The target was thioredoxin-dependent peroxiredoxin.

Target sequence: MKDFLKVGDQAPEFYLPDQDGKMLKLADYAGKWLVLYFYPKDNTPGCSTEGIDFTALKDKFEDNGAEVLGISADSVKSHNNFCAKKNLGITLLSDEDKKTIQDYGVWQMKKMYGREFPGIVRTTYLINPYGEVVEVWKKVKVKEHAQKVLEKLIEKKS

Starting minibinder sequence: GKELERKIQKYVDDFVDFMEEVKEEAKDKGYSKEEAKAYEFYEALIFIVELHDEFMNEEELIIFVKRIAKL

A model of the two together, with the target as the first chain:
Amino acid sequence: MKDFLKVGDQAPEFYLPDQDGKMLKLADYAGKWLVLYFYPKDNTPGCSTEGIDFTALKDKFEDNGAEVLGISADSVKSHNNFCAKKNLGITLLSDEDKKTIQDYGVWQMKKMYGREFPGIVRTTYLINPYGEVVEVWKKVKVKEHAQKVLEKLIEKKS
Amino acid sequence: GKELERKIQKYVDDFVDFMEEVKEEAKDKGYSKEEAKAYEFYEALIFIVELHDEFMNEEELIIFVKRIAKL
């Protein structure tokens, strides 16, 4: 398993459909800041709260020159339903093959009840306009997370 | 109070939505009836564990579980 990206790493490329089936790639965000967050599964309490919180702050991210993208292994159909039901205004990318999830190092062995199984670790990367990772949040607790990411973005820009 | 009731109802509605997607996922995976039932139960447990981890204390969680048990 590839390890988490570190500050200073170049963000891996991706080419993934959003919730409407539109294909997006990292190069589409060149010249902008990018908040790229990975979450385990649509419609769980944590994932719902995270998407809602980032949506609520979307205009503030945009005012600071940043876009917010979420990635999970859920299908385009699932993302479409999730966005509609929770009124999410951010872009969600579908990585059903887990290639991007693995390239970003967020597919890790999780331990539960003395057994190990692979899964998506809730992780956020802040990526600068040149495609370089400048901040990493691993094993994210969702409460206040989107606000903390916004504050870090503002700090990195000043 | 009203705040607690809104919180509980929000997560009950979220749970219903989540379980609808879980059932569709089980169908898409071609699970047998028994496999689908086991998968649904497992995913419901994960939802409850996540609620307790970040969103509810034990008292709130018991109220939530009582509500979804009546669905």
């Amino acid at each position: 398993m590839k390890d988490f990206l570190k500050v200073g790493d170049q963000a891996p490329e991706f080419y993934l459909p959003d919730q409407d089936g539109k294909m997006l790639k990292l190069a589409d965000y060149a010249g902008k800041w990018l908040v790229l967050y990975f979450y385990p599964k649509d419609n769980t309490p944590g994932c719902s709260t995270e998407g809602i919180d980032f949506t609520a702050l979307k205009d503030k991210f945009e005012d600071n020159g940043a876009e917010v993208l979420g990635i999970s292994a859920d299908s385009v159909k699932s993302h479409n339903n999730f966005c509609a039901k929770k009124n999410l205004g951010i872009t969600l990318l579908s990585d059903e093959d887990k290639k991007t999830i693995q390239d970003y190092g967020v597919w890790q062995m999780k331990k539960m009840y003395g057994r190990e199984f692979p899964g998506i670790v809730r992780t956020t990367y802040l990526i600068n306009p040149y495609g370089e990772v400048v901040e990493v949040w691993k094993k994210v607790k969702v409460k206040e997370h989107a606000q903390k990411v916004l504050e870090k973005l503002i700090e990195k820009k000043s | 109070g009203k705040e607690l009731e809104r919180k509980i109802q929000k997560y009950v509605d979220d749970f219903v939505d989540f379980m609808e997607e879980v059932k569709e996922e089980a169908k898409d995976k071609g699970y047998s009836k028994e496999e689908a039932k086991a998968y649904e139960f497992y995913e419901a447990l994960i939802f409850i564990v996540e609620l307790h981890d970040e969103f509810m204390n034990e008292e709130e969680l018991i109220i939530f579980v009582k509500r979804i048990a009546k669905l």

All structures and changes in binding described here were computed, not measured.

Adding Val22Glu to the binder made essentially no difference to predicted binding. In helix 1, valine had only grazed target Lys41, whereas glutamate formed a salt bridge with it. Binder Tyr11 meanwhile lost its packing against target Pro45, and binder Glu24 its salt bridge to target Lys77, which may have offset the gain. The starting design remained the current lead.

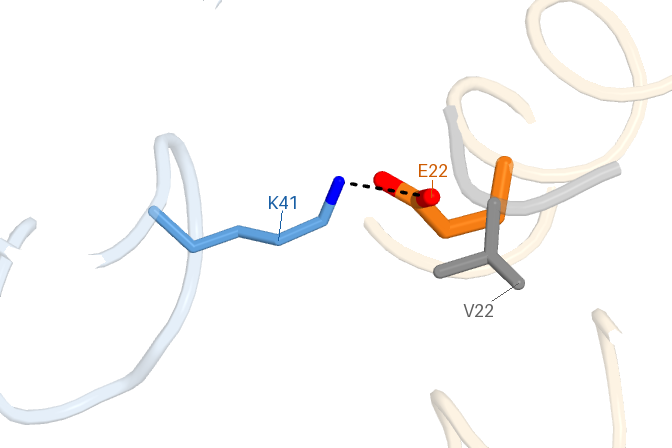
Val22Glu beside target Lys41, with the old side chain in gray, the new one in orange and the target in blue. These views use one predicted model apiece and draw its polar contacts as dashes; only those that persist from model to model count as bonds in the text.

With Phe55Tyr, the binder was predicted to bind less tightly, and the mutation was dropped. Both rings lay against target Pro45 and Gly46 from helix 2, but tyrosine no longer packed against Thr49. Binder Glu50 also lost its hydrogen bond to target Thr44, and contacts with target Lys141 were rearranged, suggesting that the added hydroxyl unsettled its neighbors in this background.

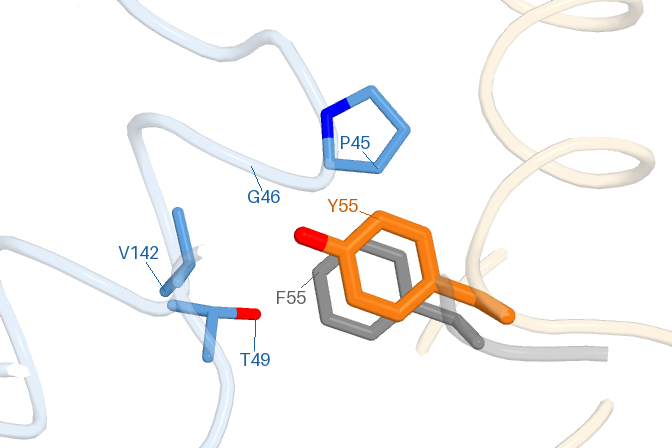
Phe55Tyr with target Pro45, Gly46, Thr49 and Val142.

The computed effect of Glu50Asp on binding was positive, and this variant became the current lead. The helix 2 aspartate kept the hydrogen bonds to target Thr44 and the Gly46 backbone, along with the salt bridge to Arg122, while its packing shifted from Gly46 to Thr44. A side chain one carbon shorter may have held the same carboxylate in place with less flexibility to give up. Binder Asp53 lost its salt bridge to target Lys141.

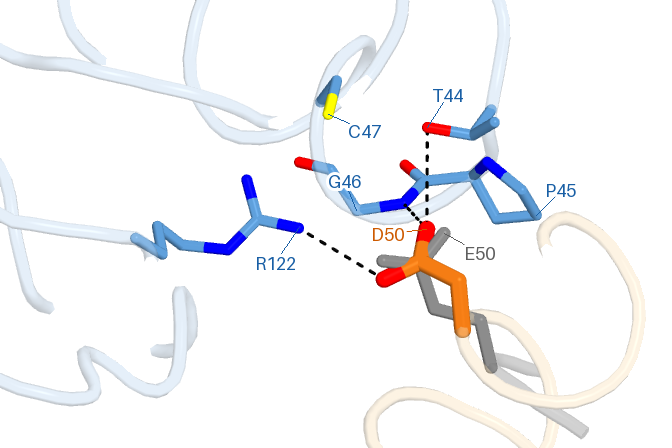
Glu50Asp among target Thr44, Pro45, Gly46, Cys47 and Arg122.

Leu51Phe against the current lead gave a large predicted advantage to the lead, so leucine stayed. Either side chain rested on target Pro45 from helix 2, and the variant added a contact between binder Val49 and target Met112. The contacts did not explain the loss, although the rigid ring may have been too bulky for this site.

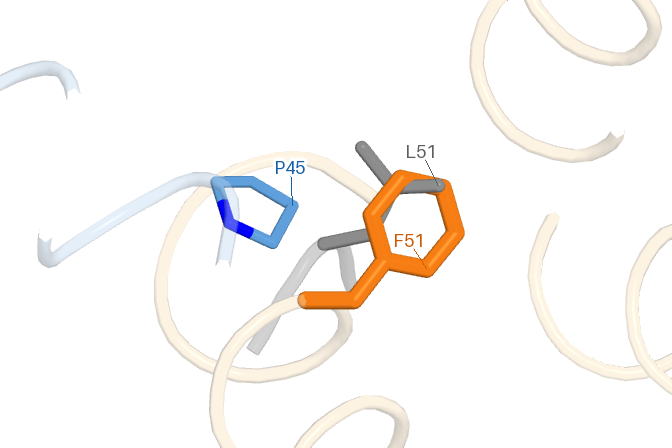
Leu51Phe beside target Pro45.

Glu54Asn raised predicted binding and was carried forward with Asp50. The helix 2 asparagine still packed against target Val142 and hydrogen-bonded to its backbone, but gave up the packing on Lys141. A short, neutral amide apparently suited this backbone contact, which requires no charge. Elsewhere, binder Val49 reached target Met112, while binder Asp14 lost its salt bridge to target Lys86 and binder Asp50 its packing on target Pro45.

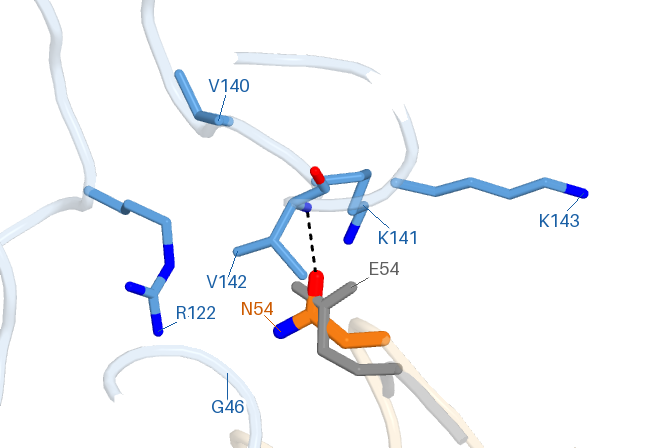
Glu54Asn with target Gly46, Arg122 and Val140 through Lys143.

Introducing Phe18Thr was expected to make binding much weaker. The helix 1 phenylalanine had spanned Lys41, Asn43 and Thr44 in a target loop, whereas threonine reached only Asn43. The small polar side chain probably could not replace the broad surface of the ring, and Phe18 was retained.

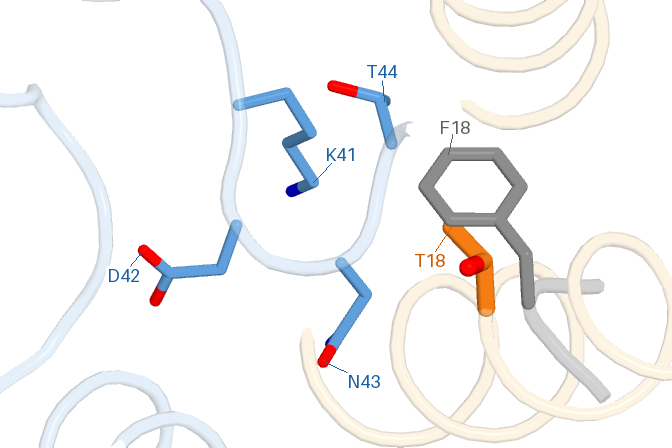
Phe18Thr with target Lys41, Asp42, Asn43 and Thr44.

With Tyr11Leu, the modelled binder held the target about as tightly as before, leaving the current lead unchanged. Leucine preserved the helix 1 contact with target Pro45, suggesting that a nonpolar surface sufficed without an aromatic ring. Binder Asp50 lost its hydrogen bond to target Thr44, and binder Phe55 its contact with target Thr49, at no evident net cost.

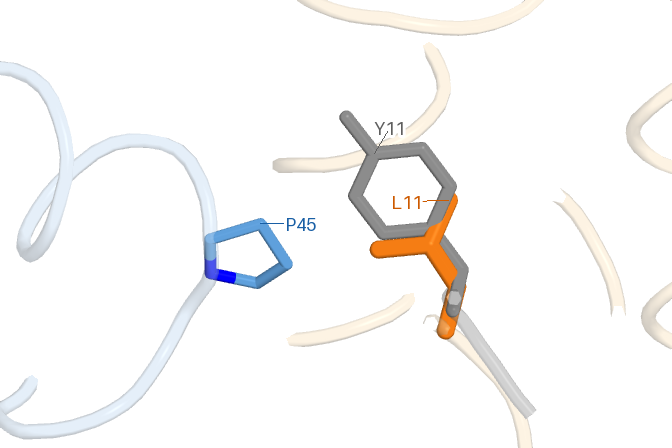
Tyr11Leu beside target Pro45.

For Glu21Ile, the computed outcome was positive for binding. In the current lead, this helix 1 glutamate had only brushed target Asn43 and Asn81, whereas isoleucine packed against Asn43. Binder Ile48, Val49 and Leu61 also gained contacts with target Met112, Phe117 and Tyr113, respectively, although binder Phe55 lost target Thr49. The benefit may therefore have come from both local packing and closer seating on that hydrophobic patch. The current lead became Glu21Ile/Glu50Asp/Glu54Asn.

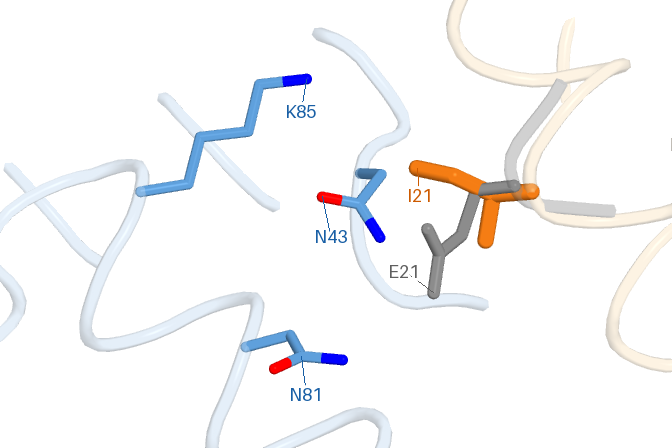
Glu21Ile with target Asn43, Asn81 and Lys85.

Leu45Met tied with the current lead in predicted binding and was not kept. Both helix 2 side chains lay against target Phe117, as might be expected of hydrophobic residues of similar size. Contacts from binder Ile48 to target Met112 and from binder Leu61 to target Tyr113 disappeared.

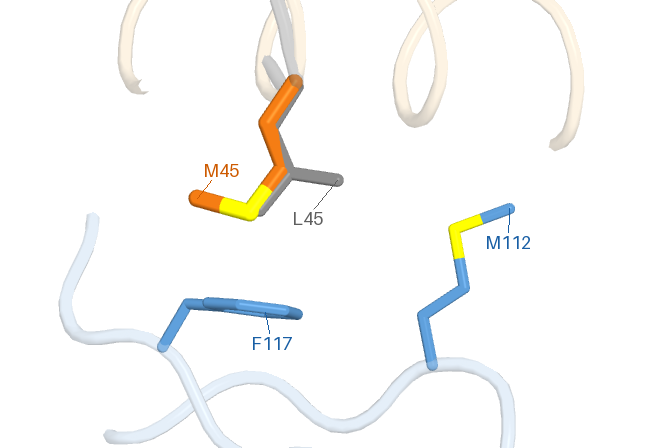
Leu45Met with target Met112 and Phe117.

Glu43Asn kept modelled binding steady and was set aside. The helix 2 glutamate had both packed against target Lys41 and formed a salt bridge with it; asparagine retained only the packing. That charge pair seemed dispensable, perhaps because binder Glu25 could also pair with the same lysine.

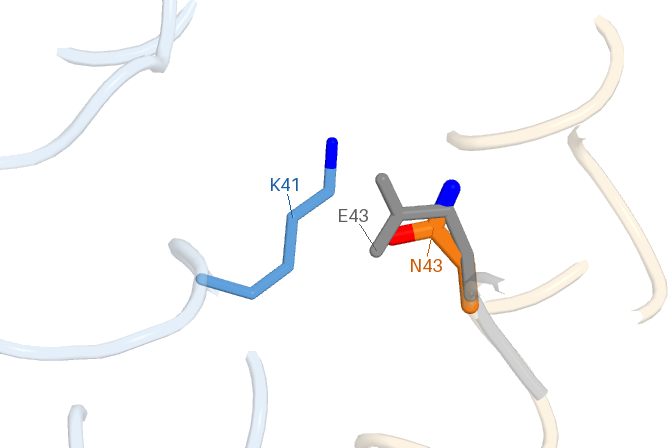
Glu43Asn beside target Lys41.

Adding Asp17Glu was predicted to leave binding about the same, and aspartate stayed. The longer helix 1 side chain turned a marginal contact with target Lys85 into a salt bridge. Such pairs often yield little when they compete with water, which may have been the case here.

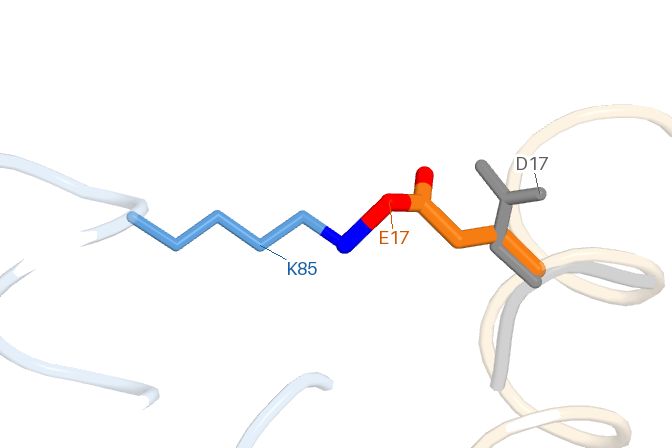
Asp17Glu beside target Lys85.

With Val49Met, the binder was computed to bind about as tightly as the current lead, which was retained. Methionine kept the helix 2 contacts with target Met112 and Phe117 and extended to Lys110. However, binder Ile46 lost target Phe117 and binder Leu61 lost target Tyr113, so the longer side chain may have merely redistributed the packing.

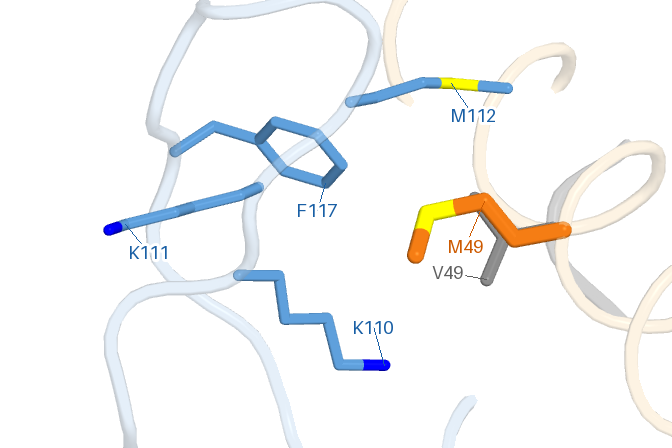
Val49Met with target Lys110, Lys111, Met112 and Phe117.

The computed outcome of Asp50Tyr was strongly negative for binding, and the variant was discarded. It could not be placed reliably on the target, so its contacts were unknown. Aspartate had engaged target Thr44, Gly46 and Arg122 together, and a bulky, uncharged ring probably could neither fit that site nor pair with the arginine.

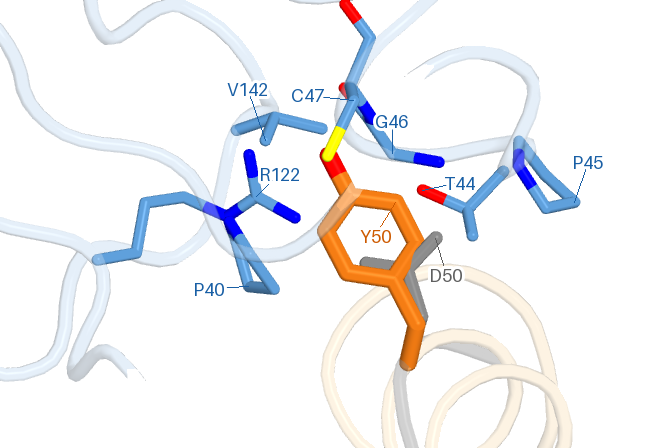
Asp50Tyr laid onto the earlier design's pose, with target Pro40, Thr44 through Cys47, Arg122 and Val142.

Asp53Glu against the current lead was a draw in predicted binding and was not adopted. The helix 2 aspartate had made a backbone hydrogen bond with target Lys141, whereas glutamate only skimmed Lys110 and Lys141. The hydrogen bond from binder Asp50 to target Thr44 also lapsed, suggesting that neither bond was decisive.

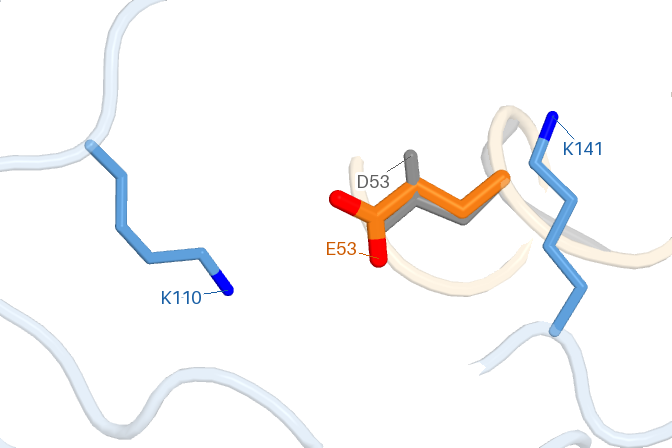
Asp53Glu with target Lys110 and Lys141.

Leu61Ile held predicted binding level, and leucine was kept. From helix 3, leucine had packed against target Met112 and Tyr113, while its β-branched isomer scarcely reached Tyr113. Binder Ile48 also lost target Met112, and binder Phe55 regained target Thr49. This part of the hydrophobic patch appeared to tolerate looser packing.

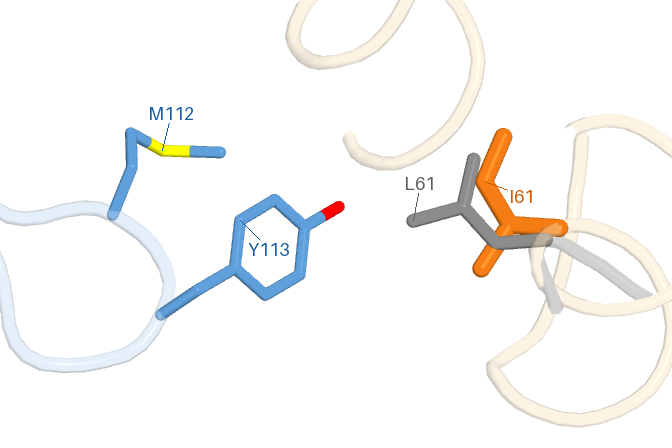
Leu61Ile with target Met112 and Tyr113.

Introducing Phe55Ala was expected to make little difference to binding, and the current lead stood. Removing the ring eliminated its packing on target Pro45 and Gly46 and left no stable contact. Packing along binder helix 2 was reshuffled around target Met112, Tyr113 and Phe117, so either those shifts compensated or the ring had contributed little.

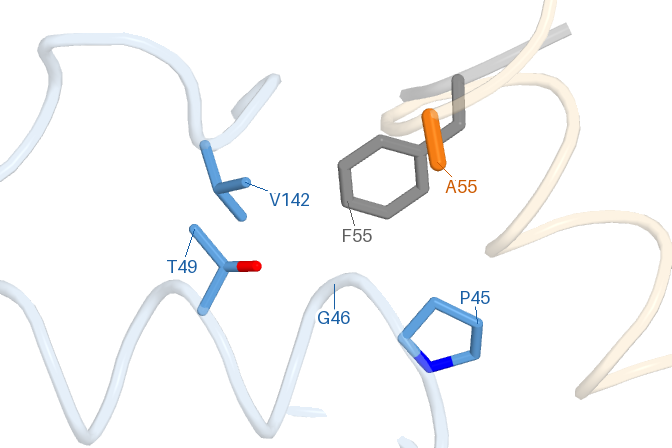
Phe55Ala with target Pro45, Gly46, Thr49 and Val142.

With Ile62Trp, the modelled binder bound less tightly, and isoleucine was retained. Neither residue made a persistent contact with the target from this helix 3 position, so the contacts offered no explanation. The large indole may have disturbed packing within the binder itself.

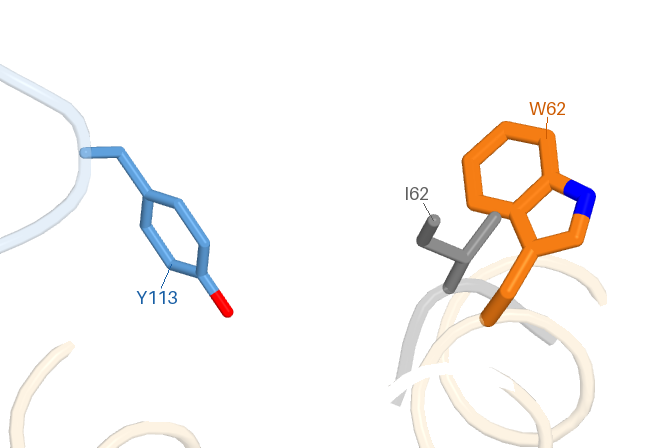
Ile62Trp with target Tyr113.

Phe55Tyr, now computed in the Glu21Ile/Glu50Asp/Glu54Asn background, was neutral for binding and was not carried forward. Tyrosine kept the packing on target Pro45 and Gly46 and added hydrogen bonds to Thr49 and the Pro45 backbone. As before, binder residue 50 lost its hydrogen bond to target Thr44, and some packing on target Tyr113 and Phe117 was also lost. The effect of the hydroxyl apparently depended on its surroundings, but it helped in neither background.

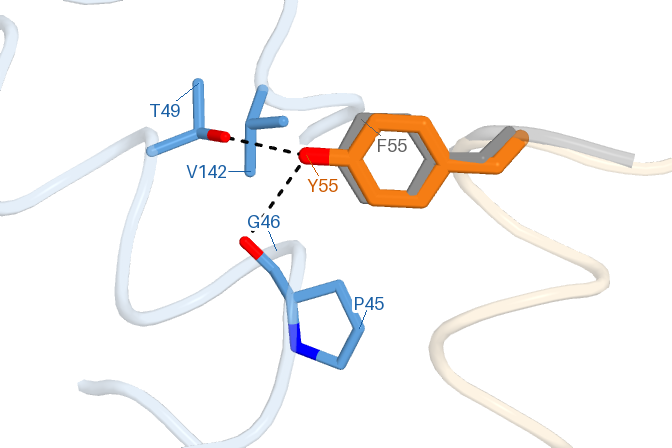
Phe55Tyr with target Pro45, Gly46, Thr49 and Val142.

Asp50Asn against the current lead left the lead far ahead in predicted binding. Asparagine preserved the packing on target Thr44 and the hydrogen bonds to Thr44 and the Gly46 backbone, losing only the salt bridge to Arg122. Because the two side chains are nearly the same size, this comparison pointed to the negative charge as the critical feature.

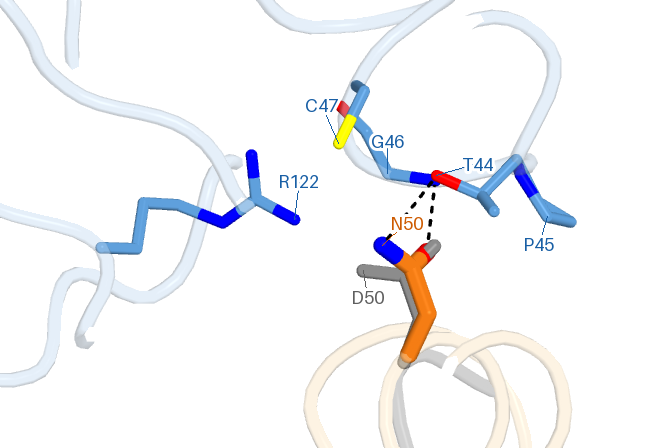
Asp50Asn among target Thr44, Pro45, Gly46, Cys47 and Arg122.

The best design overall was Glu21Ile/Glu50Asp/Glu54Asn, which had a confidently modelled interface and was predicted to bind far better than the starting design.

Final sequence: GKELERKIQKYVDDFVDFMEIVKEEAKDKGYSKEEAKAYEFYEALIFIVDLHDNFMNEEELIIFVKRIAKL

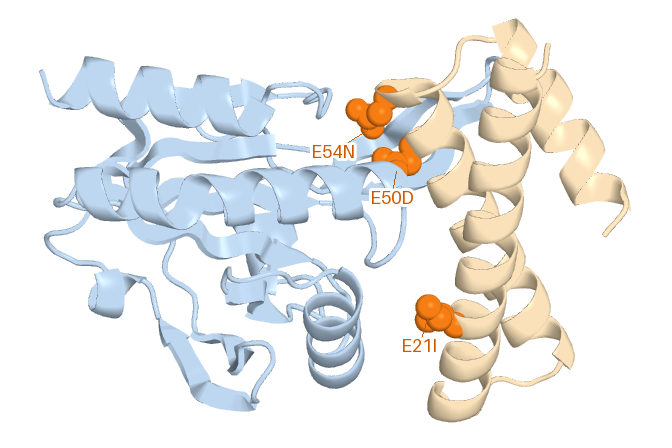
The final complex, with the target in pale blue, the binder in pale orange and the side chains that differ from the start as orange spheres.

Taken together, the predictions favored a binder built around the target stretch from Lys41 to Gly46 and the nearby Arg122. Binder position 50 called for a carboxylate facing that arginine, with aspartate preferred to glutamate. Position 18 favored a broad aromatic ring across target Lys41, Asn43 and Thr44, and position 51 favored leucine over a larger ring against target Pro45. Isoleucine at binder position 21, against target Asn43, and asparagine at 54, bonded to the backbone of target Val142, each did better than glutamate.

The hydrophobic binder residues facing target Met112, Tyr113 and Phe117 tolerated conservative exchanges at positions 45, 49 and 61, and position 55 accepted even alanine. Adding or removing salt bridges to target lysines from binder positions 17, 22 and 43 changed little. The predictions argued most strongly against removing the charge at binder position 50, shrinking Phe18 or placing an aromatic ring at 50 or 51. They also disfavored tryptophan at 62 and gave no reason to use tyrosine at 55.